The binder covered a largely nonpolar patch on a lysozyme from Achromobacter, formed by the end of a helix and nearby loops. The binder was a helical miniprotein of 79 residues. All structures and binding effects described here were calculated, and none was measured.

Target sequence: MGRSAMMCGAYGLMLMNAWPALVYASGITAAQNRQCIGLASAHQVAAGSRNVGLYPDQTLAQLKADKSFTFSDAELKAVVNNVYFGGVSVIAPPMGVYKAVYDSCVRGGPDPRWKPLQ

Starting binder sequence: MSEALERRLARLMREYAARLQAILKDPGLSPAEKKAALKRLIAEMRRDFEAVDSPDAEEVFESLEEDFWNLFEKVMRAQ

Predicted structure:
């Protein structure tokens, strides 16, 4: 434990805003990373609700009530449809859903399971 | 994981989730009776998932058990 244990302010230069473009090996910016985290989190919440038997409309209401999400209503509907009827495994634990969505998002491709049911 | 295994686990999950909802929505059960019914439900679920005999089934069961209790506690706290 060095004297720099209180070095949170001593970042001097390691401020998150100072080098967001340099941090991400996938080539995404800090803003894009935050969007991918948010997208993965919304899918994770939706998967947990699905797995305990909530109906899609109940899950949508839950997502809309969560002020930590900045997605539009249409985007949240797409998340719910993807989780309940898309390609998201109906048995996937919520943390697994998070990881799969995040990984797909940071690679710059749309989640292939983010589409309306036929 | 094979498609057959996935479909089997999905069927189990949906069946138990529906039974969880039925317990939580039953106005004839007190909170203590709902808790006891949930404990019995989870014991049944554990046996069915263990019978699948797959690490994937074990992972799914552990996640469901946690989510079932979290929902139960959330619903009871809102009473």
């Amino acid at each position: 434990m060095g004297r720099s244990a209180m070095m949170c302010g001593a970042y001097g230069l390691m401020l998150m805003n100072a080098w967001p473009a340099l941090v991400y090996a996938s080539g995404i910016t800090a803003a894009q990373n935050r969007q991918c985290i948010g997208l993965a989190s919304a899918h994770q919440v939706a998967a947990g609700s699905r797995n305990v038997g909530l109906y899609p409309d109940q899950t949508l209401a839950q997502l809309k009530a969560d002020k930590s999400f900045t997605f539009s209503d249409a985007e949240l509907k797409a998340v719910v449809n993807n989780v309940y009827f898309g390609g998201v495994s109906v048995i996937a634990p919520p943390m697994g859903v998070y990881k799969a969505v995040y990984d797909s998002c940071v690679r710059g491709g749309p989640d292939p399971r983010w589409k309306p049911l036929q | 994981m094979s498609e057959a295994l996935e479909r089997r686990l999905a069927r189990l999950m949906r069946e138990y989730a529906a039974r969880l909802q039925a317990i939580l929505k039953d106005p004839g059960l007190s909170p203590a009776e709902k808790k006891a019914a949930l404990k019995r439900l989870i014991a049944e679920m554990r046996r069915d998932f263990e019978a699948v005999d797959s690490p994937d089934a074990e992972e799914v069961f552990e996640s469901l058990e946690e989510d079932f209790w979290n929902l139960f506690e959330k619903v009871m706290r809102a009473q």

One side of the patch held target Asn51, Val52 and Gly53, and the other held Ser89, Ile91 and Pro93. The binder met both with its first and third helices. Each mutant was compared with the parent sequence, meaning the best design at that point.

Substituting binder Phe68 to Arg gave a large predicted loss. The phenyl ring, on the third helix, had packed against target Val52, whereas the mutant could not be placed reliably on the target. A charged group was probably a poor partner for the nonpolar valine.

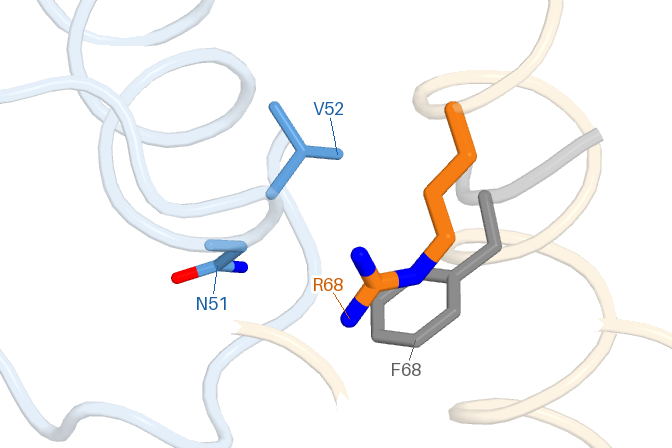
Phe68 to Arg beside target Asn51 and Val52, with the old side chain in gray, the new one in orange and target residues in blue. Each close-up shows one of several predicted models, with close polar atoms joined by dashes; only those that persist from model to model count as bonds in the text.

The double mutant Gln21 to Phe and Pro27 to Ala ranked far worse. Binder Gln21, on the first helix, had hydrogen-bonded to the backbone of target Val52 and rested against Gly53, while Pro27 lay in a loop with no persistent target contact. No dependable complex emerged, and this mutant alone could not separate the two substitutions.

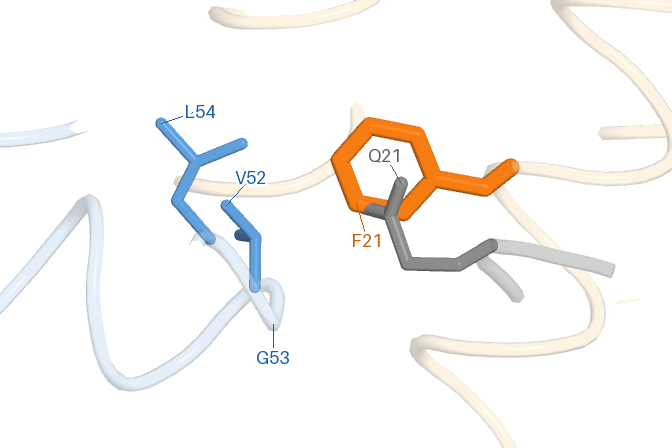
Gln21 to Phe near target Val52, Gly53 and Leu54.

Gln21 to Phe by itself was predicted to be highly damaging, and again left the binding mode unresolved. This substitution was therefore sufficient for a large loss, plausibly because a phenyl ring cannot replace the amide's hydrogen bond.

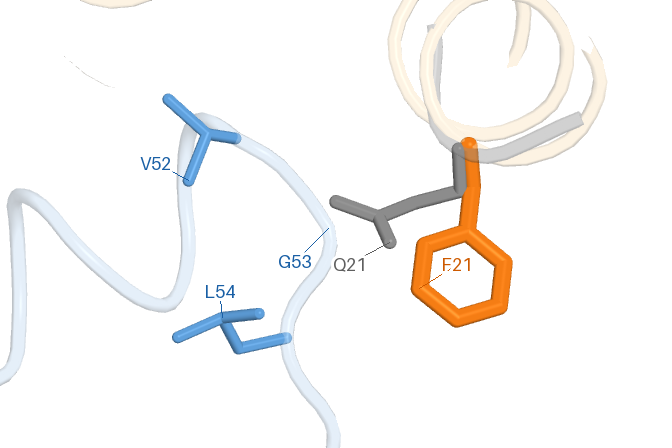
Gln21 to Phe, laid onto the parent's pose, with target Val52, Gly53 and Leu54.

With Glu6 changed to Ala, the binder was predicted to bind worse. The glutamate, early in the first helix, had hydrogen-bonded to target Ser89 and packed on Ile91, but alanine only grazed Val90. Binder Met1, Leu9 and Met13 also lost Ile91. New contacts from Met13 and Val60 to target Ala92, and from Arg14 to the Ser89 backbone, apparently did not compensate.

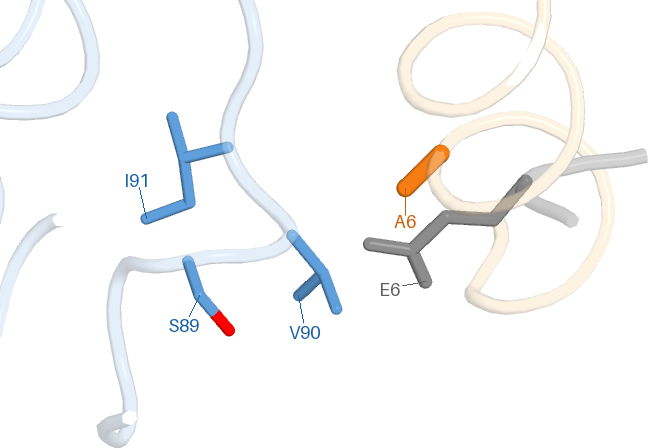
Glu6 to Ala beside target Ser89, Val90 and Ile91.

Lys74 to Glu was predicted to be tolerated, with little change in rank, and was not retained. The lysine, on the third helix, had only brushed target Gln62, and the glutamate made no lasting contact. Charge seemed to matter little at this peripheral site.

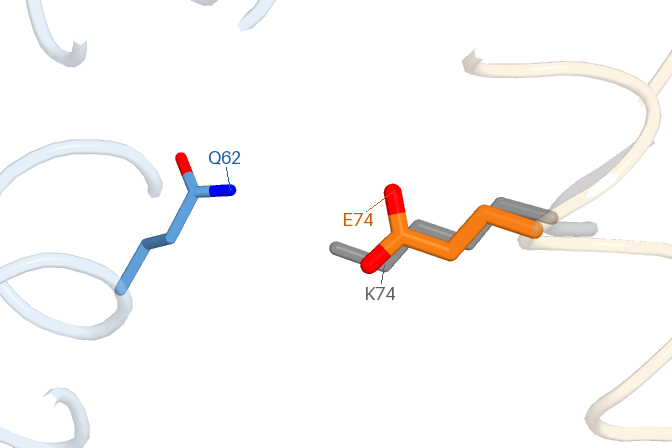
Lys74 to Glu near target Gln62.

Combining Glu6 to Ala with Lys74 to Ser produced a predicted loss. Ala6 packed on target Val90 in place of Ser89 and Ile91, Ser74 stayed clear of the target, and binder Met13 gained a contact with Arg50. The result resembled that of Ala6 alone, although the neighboring binder residues kept Ile91 this time. The common factor was thus the loss of the contacts made by position 6 itself.

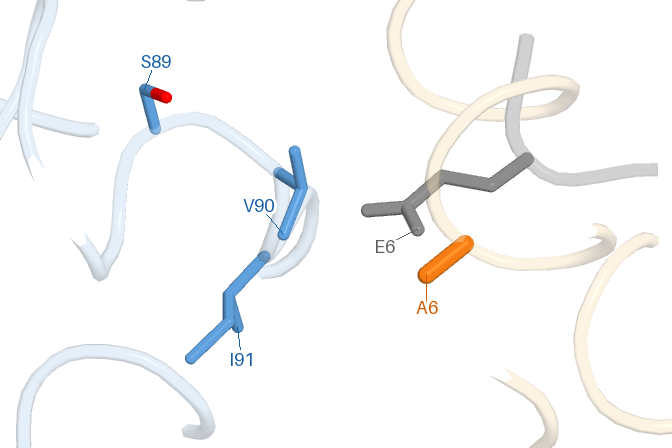
Glu6 to Ala, from the double mutant, with target Ser89, Val90 and Ile91.

The Gln21 to Met mutant was predicted to bind much worse and had no well-defined position on the target. Methionine is close to glutamine in length and flexibility, which suggested that the bond to the target Val52 backbone mattered more than fit alone.

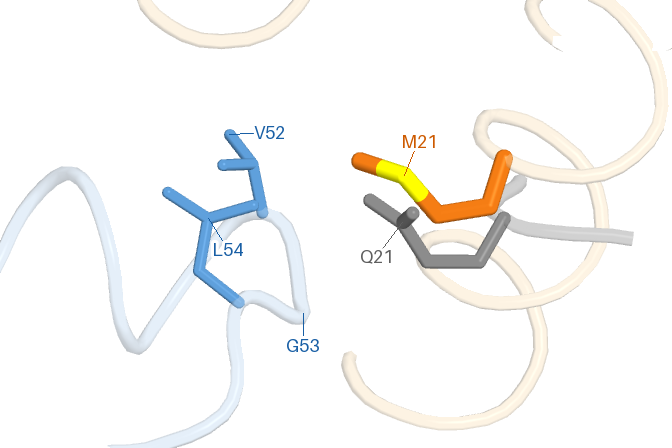
Gln21 to Met near target Val52, Gly53 and Leu54.

Changing Lys39 to Glu left the ranking essentially unchanged, and the parent sequence was kept. Neither side chain at this position on the binder's second helix engaged the target consistently.

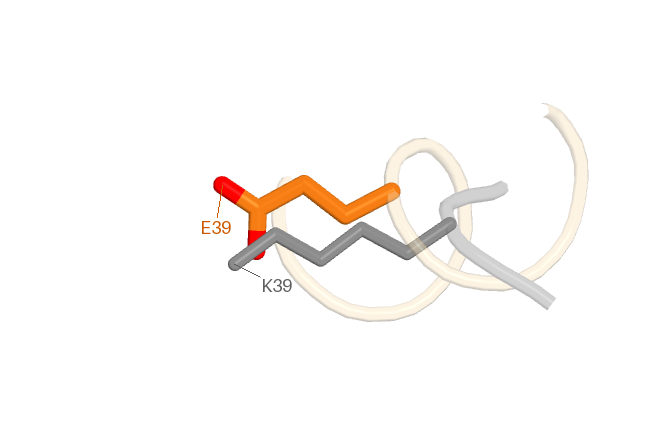
Lys39 to Glu, with no target residue close enough to be drawn.

For Glu6 to Arg, the predicted loss was large. The parent's contacts with target Ser89 and Ile91 gave way to an uncertain binding mode. A bulky, positive group may have fitted poorly against this loop, but the contacts did not establish the cause.

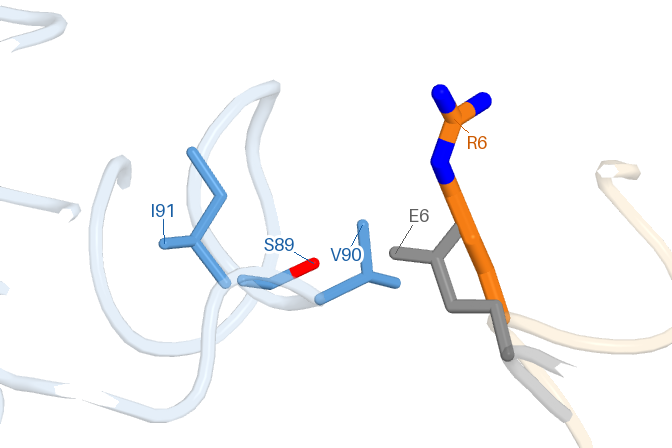
Glu6 to Arg beside target Ser89, Val90 and Ile91.

Glu6 to Asp together with Leu20 to Phe ranked worse. Asp6 kept the charge but, one carbon shorter, touched target Val90 instead of Ser89 and Ile91. Phe20, on the first helix, packed on Val52 as leucine had. Binder Met1, Leu9 and Met13 lost Ile91, while Met13 and Val60 picked up Ala92. The resemblance to the Ala6 single mutant pointed to position 6, though neither substitution was isolated.

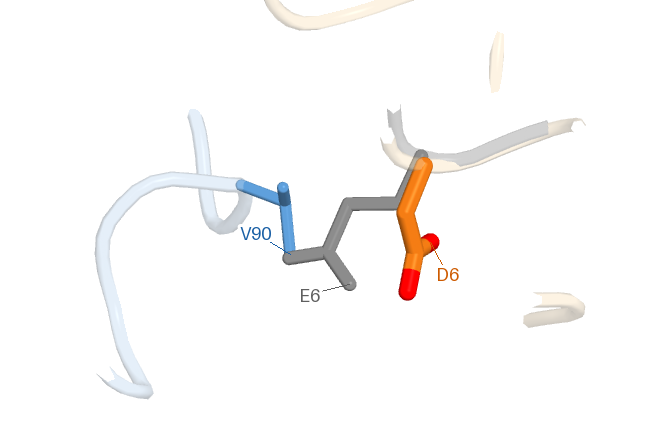
Glu6 to Asp near target Val90, with the parent binder laid onto the mutant's pose.

Gln21 to Val ranked far worse and yielded no convincing complex. Aromatic, flexible and small branched side chains had now all been disfavored here, and none could supply the hydrogen bond to the target Val52 backbone.

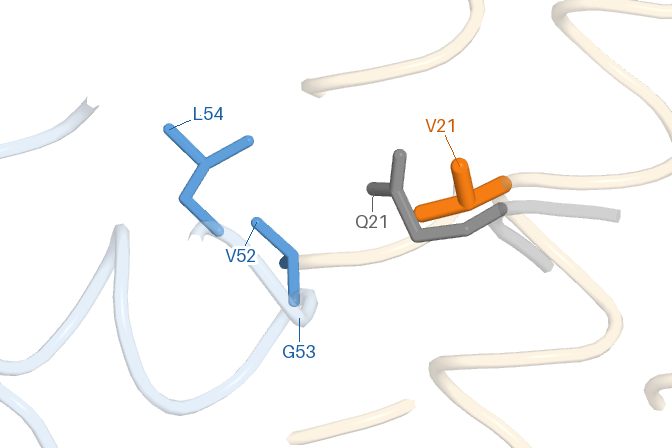
Gln21 to Val near target Val52, Gly53 and Leu54.

Met13 to Arg together with Leu20 to Phe was predicted to be advantageous, and this mutant became the parent sequence. Met13, on the first helix, had packed on target Asn51 and Ile91. Arginine kept both contacts, added a hydrogen bond to the Val90 backbone and lay against Arg50, despite their like charges. Phe20 still packed on Val52, and binder Asp67 gained a hydrogen bond to Asn51. The added polar bonds may have outweighed any repulsion, but the gain could be assigned only to the pair.

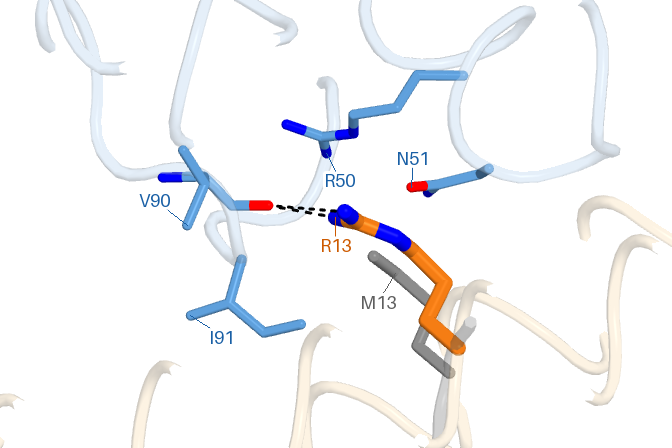
Met13 to Arg among target Arg50, Asn51, Val90 and Ile91.

In the new parent, Asp67 to Phe was predicted to be severely damaging. The aspartate, on the third helix, had hydrogen-bonded to target Asn51, and the mutant could not be positioned with confidence. The ring removed that bond and may also have crowded the site.

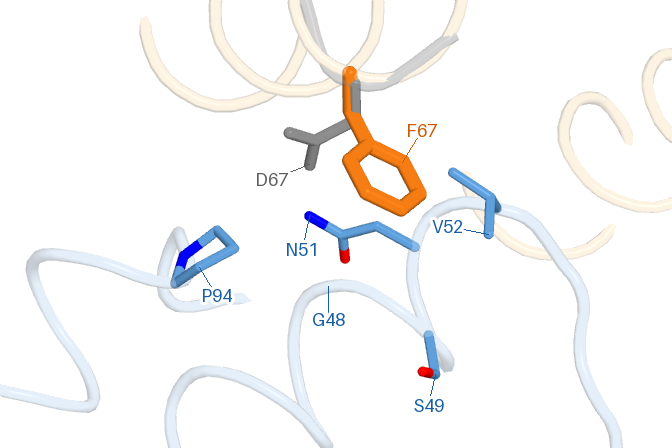
Asp67 to Phe, laid onto the parent's pose, with target Gly48, Ser49, Asn51, Val52 and Pro94.

A large predicted loss followed from Phe68 to Asp, which replaced the ring on target Val52 and left no reliable binding mode. Since both charges had been disfavored, the position probably needed a nonpolar side chain.

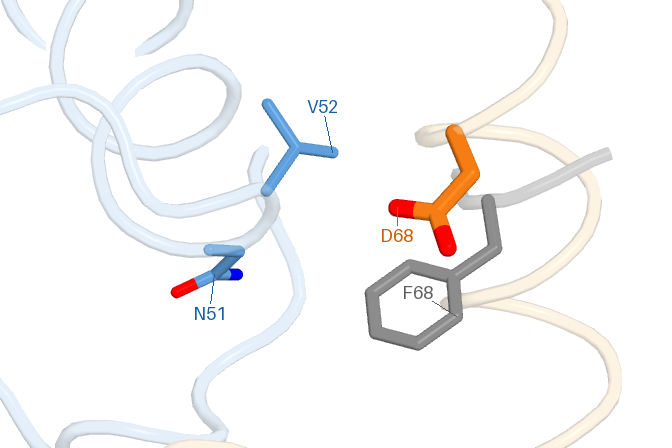
Phe68 to Asp beside target Asn51 and Val52.

Leu71 to Met was predicted to be tolerated, ranking about level with the parent, and was not carried forward. Methionine preserved this third-helix contact with target Val52 and also reached Leu54, but the extra reach brought no evident benefit.

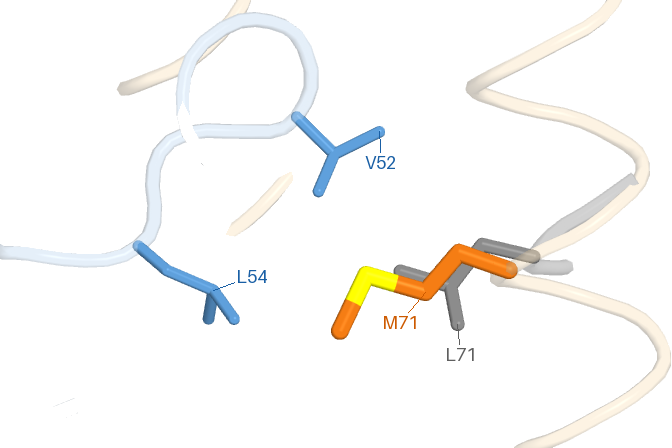
Leu71 to Met beside target Val52 and Leu54.

Glu6 to Ile gave a predicted gain and was retained. In this parent, the glutamate had hydrogen-bonded to target Ser89 and packed on Val90 and Ile91. Isoleucine kept only the Ile91 contact, and binder Ser63 gained a hydrogen bond to Asn51. The Ser89 bond was therefore dispensable, at least alongside Arg13 and Phe20. Packing on Ile91 may have mattered more, since Glu and Ile provided it, Ala and Asp did not, and Arg gave no settled complex.

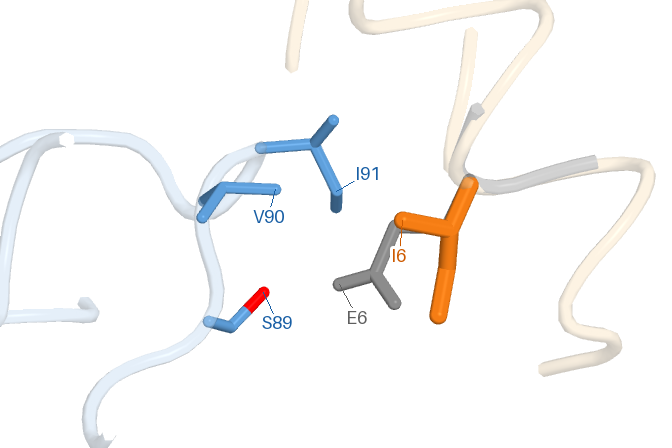
Glu6 to Ile beside target Ser89, Val90 and Ile91.

The best design carried Glu6 to Ile, Met13 to Arg and Leu20 to Phe. It was predicted to bind far better than the starting binder, with a confidently modelled interface.

Final binder sequence: MSEALIRRLARLRREYAARFQAILKDPGLSPAEKKAALKRLIAEMRRDFEAVDSPDAEEVFESLEEDFWNLFEKVMRAQ

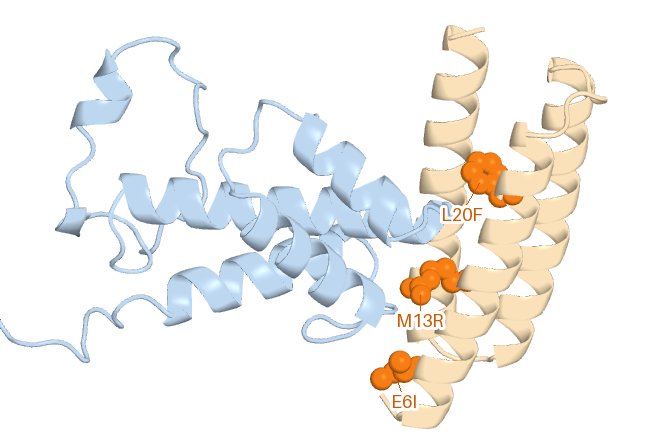
The final complex, with the target in pale blue, the binder in pale orange and the side chains that differ from the start as orange spheres.

Overall, the predictions favored nonpolar cover for two exposed target side chains. Val52 was surrounded by binder Ala17, Phe20, Phe68 and Leu71, with Met tolerated at 71 and either charge disfavored at 68. Ile91 was covered by binder Met1, Ile6 and Leu9, with short side chains and arginine disfavored at position 6. Charge reversal at the outlying binder positions 39 and 74 made little difference.

The predictions also favored polar partners around this core: binder Gln21 for the target Val52 backbone, Asp67 and Ser63 for Asn51, and Arg13, tested only with Phe20, for the Val90 backbone. The clearest changes to avoid were nonpolar side chains at 21, phenylalanine at 67, charged side chains at 68 and arginine at 6.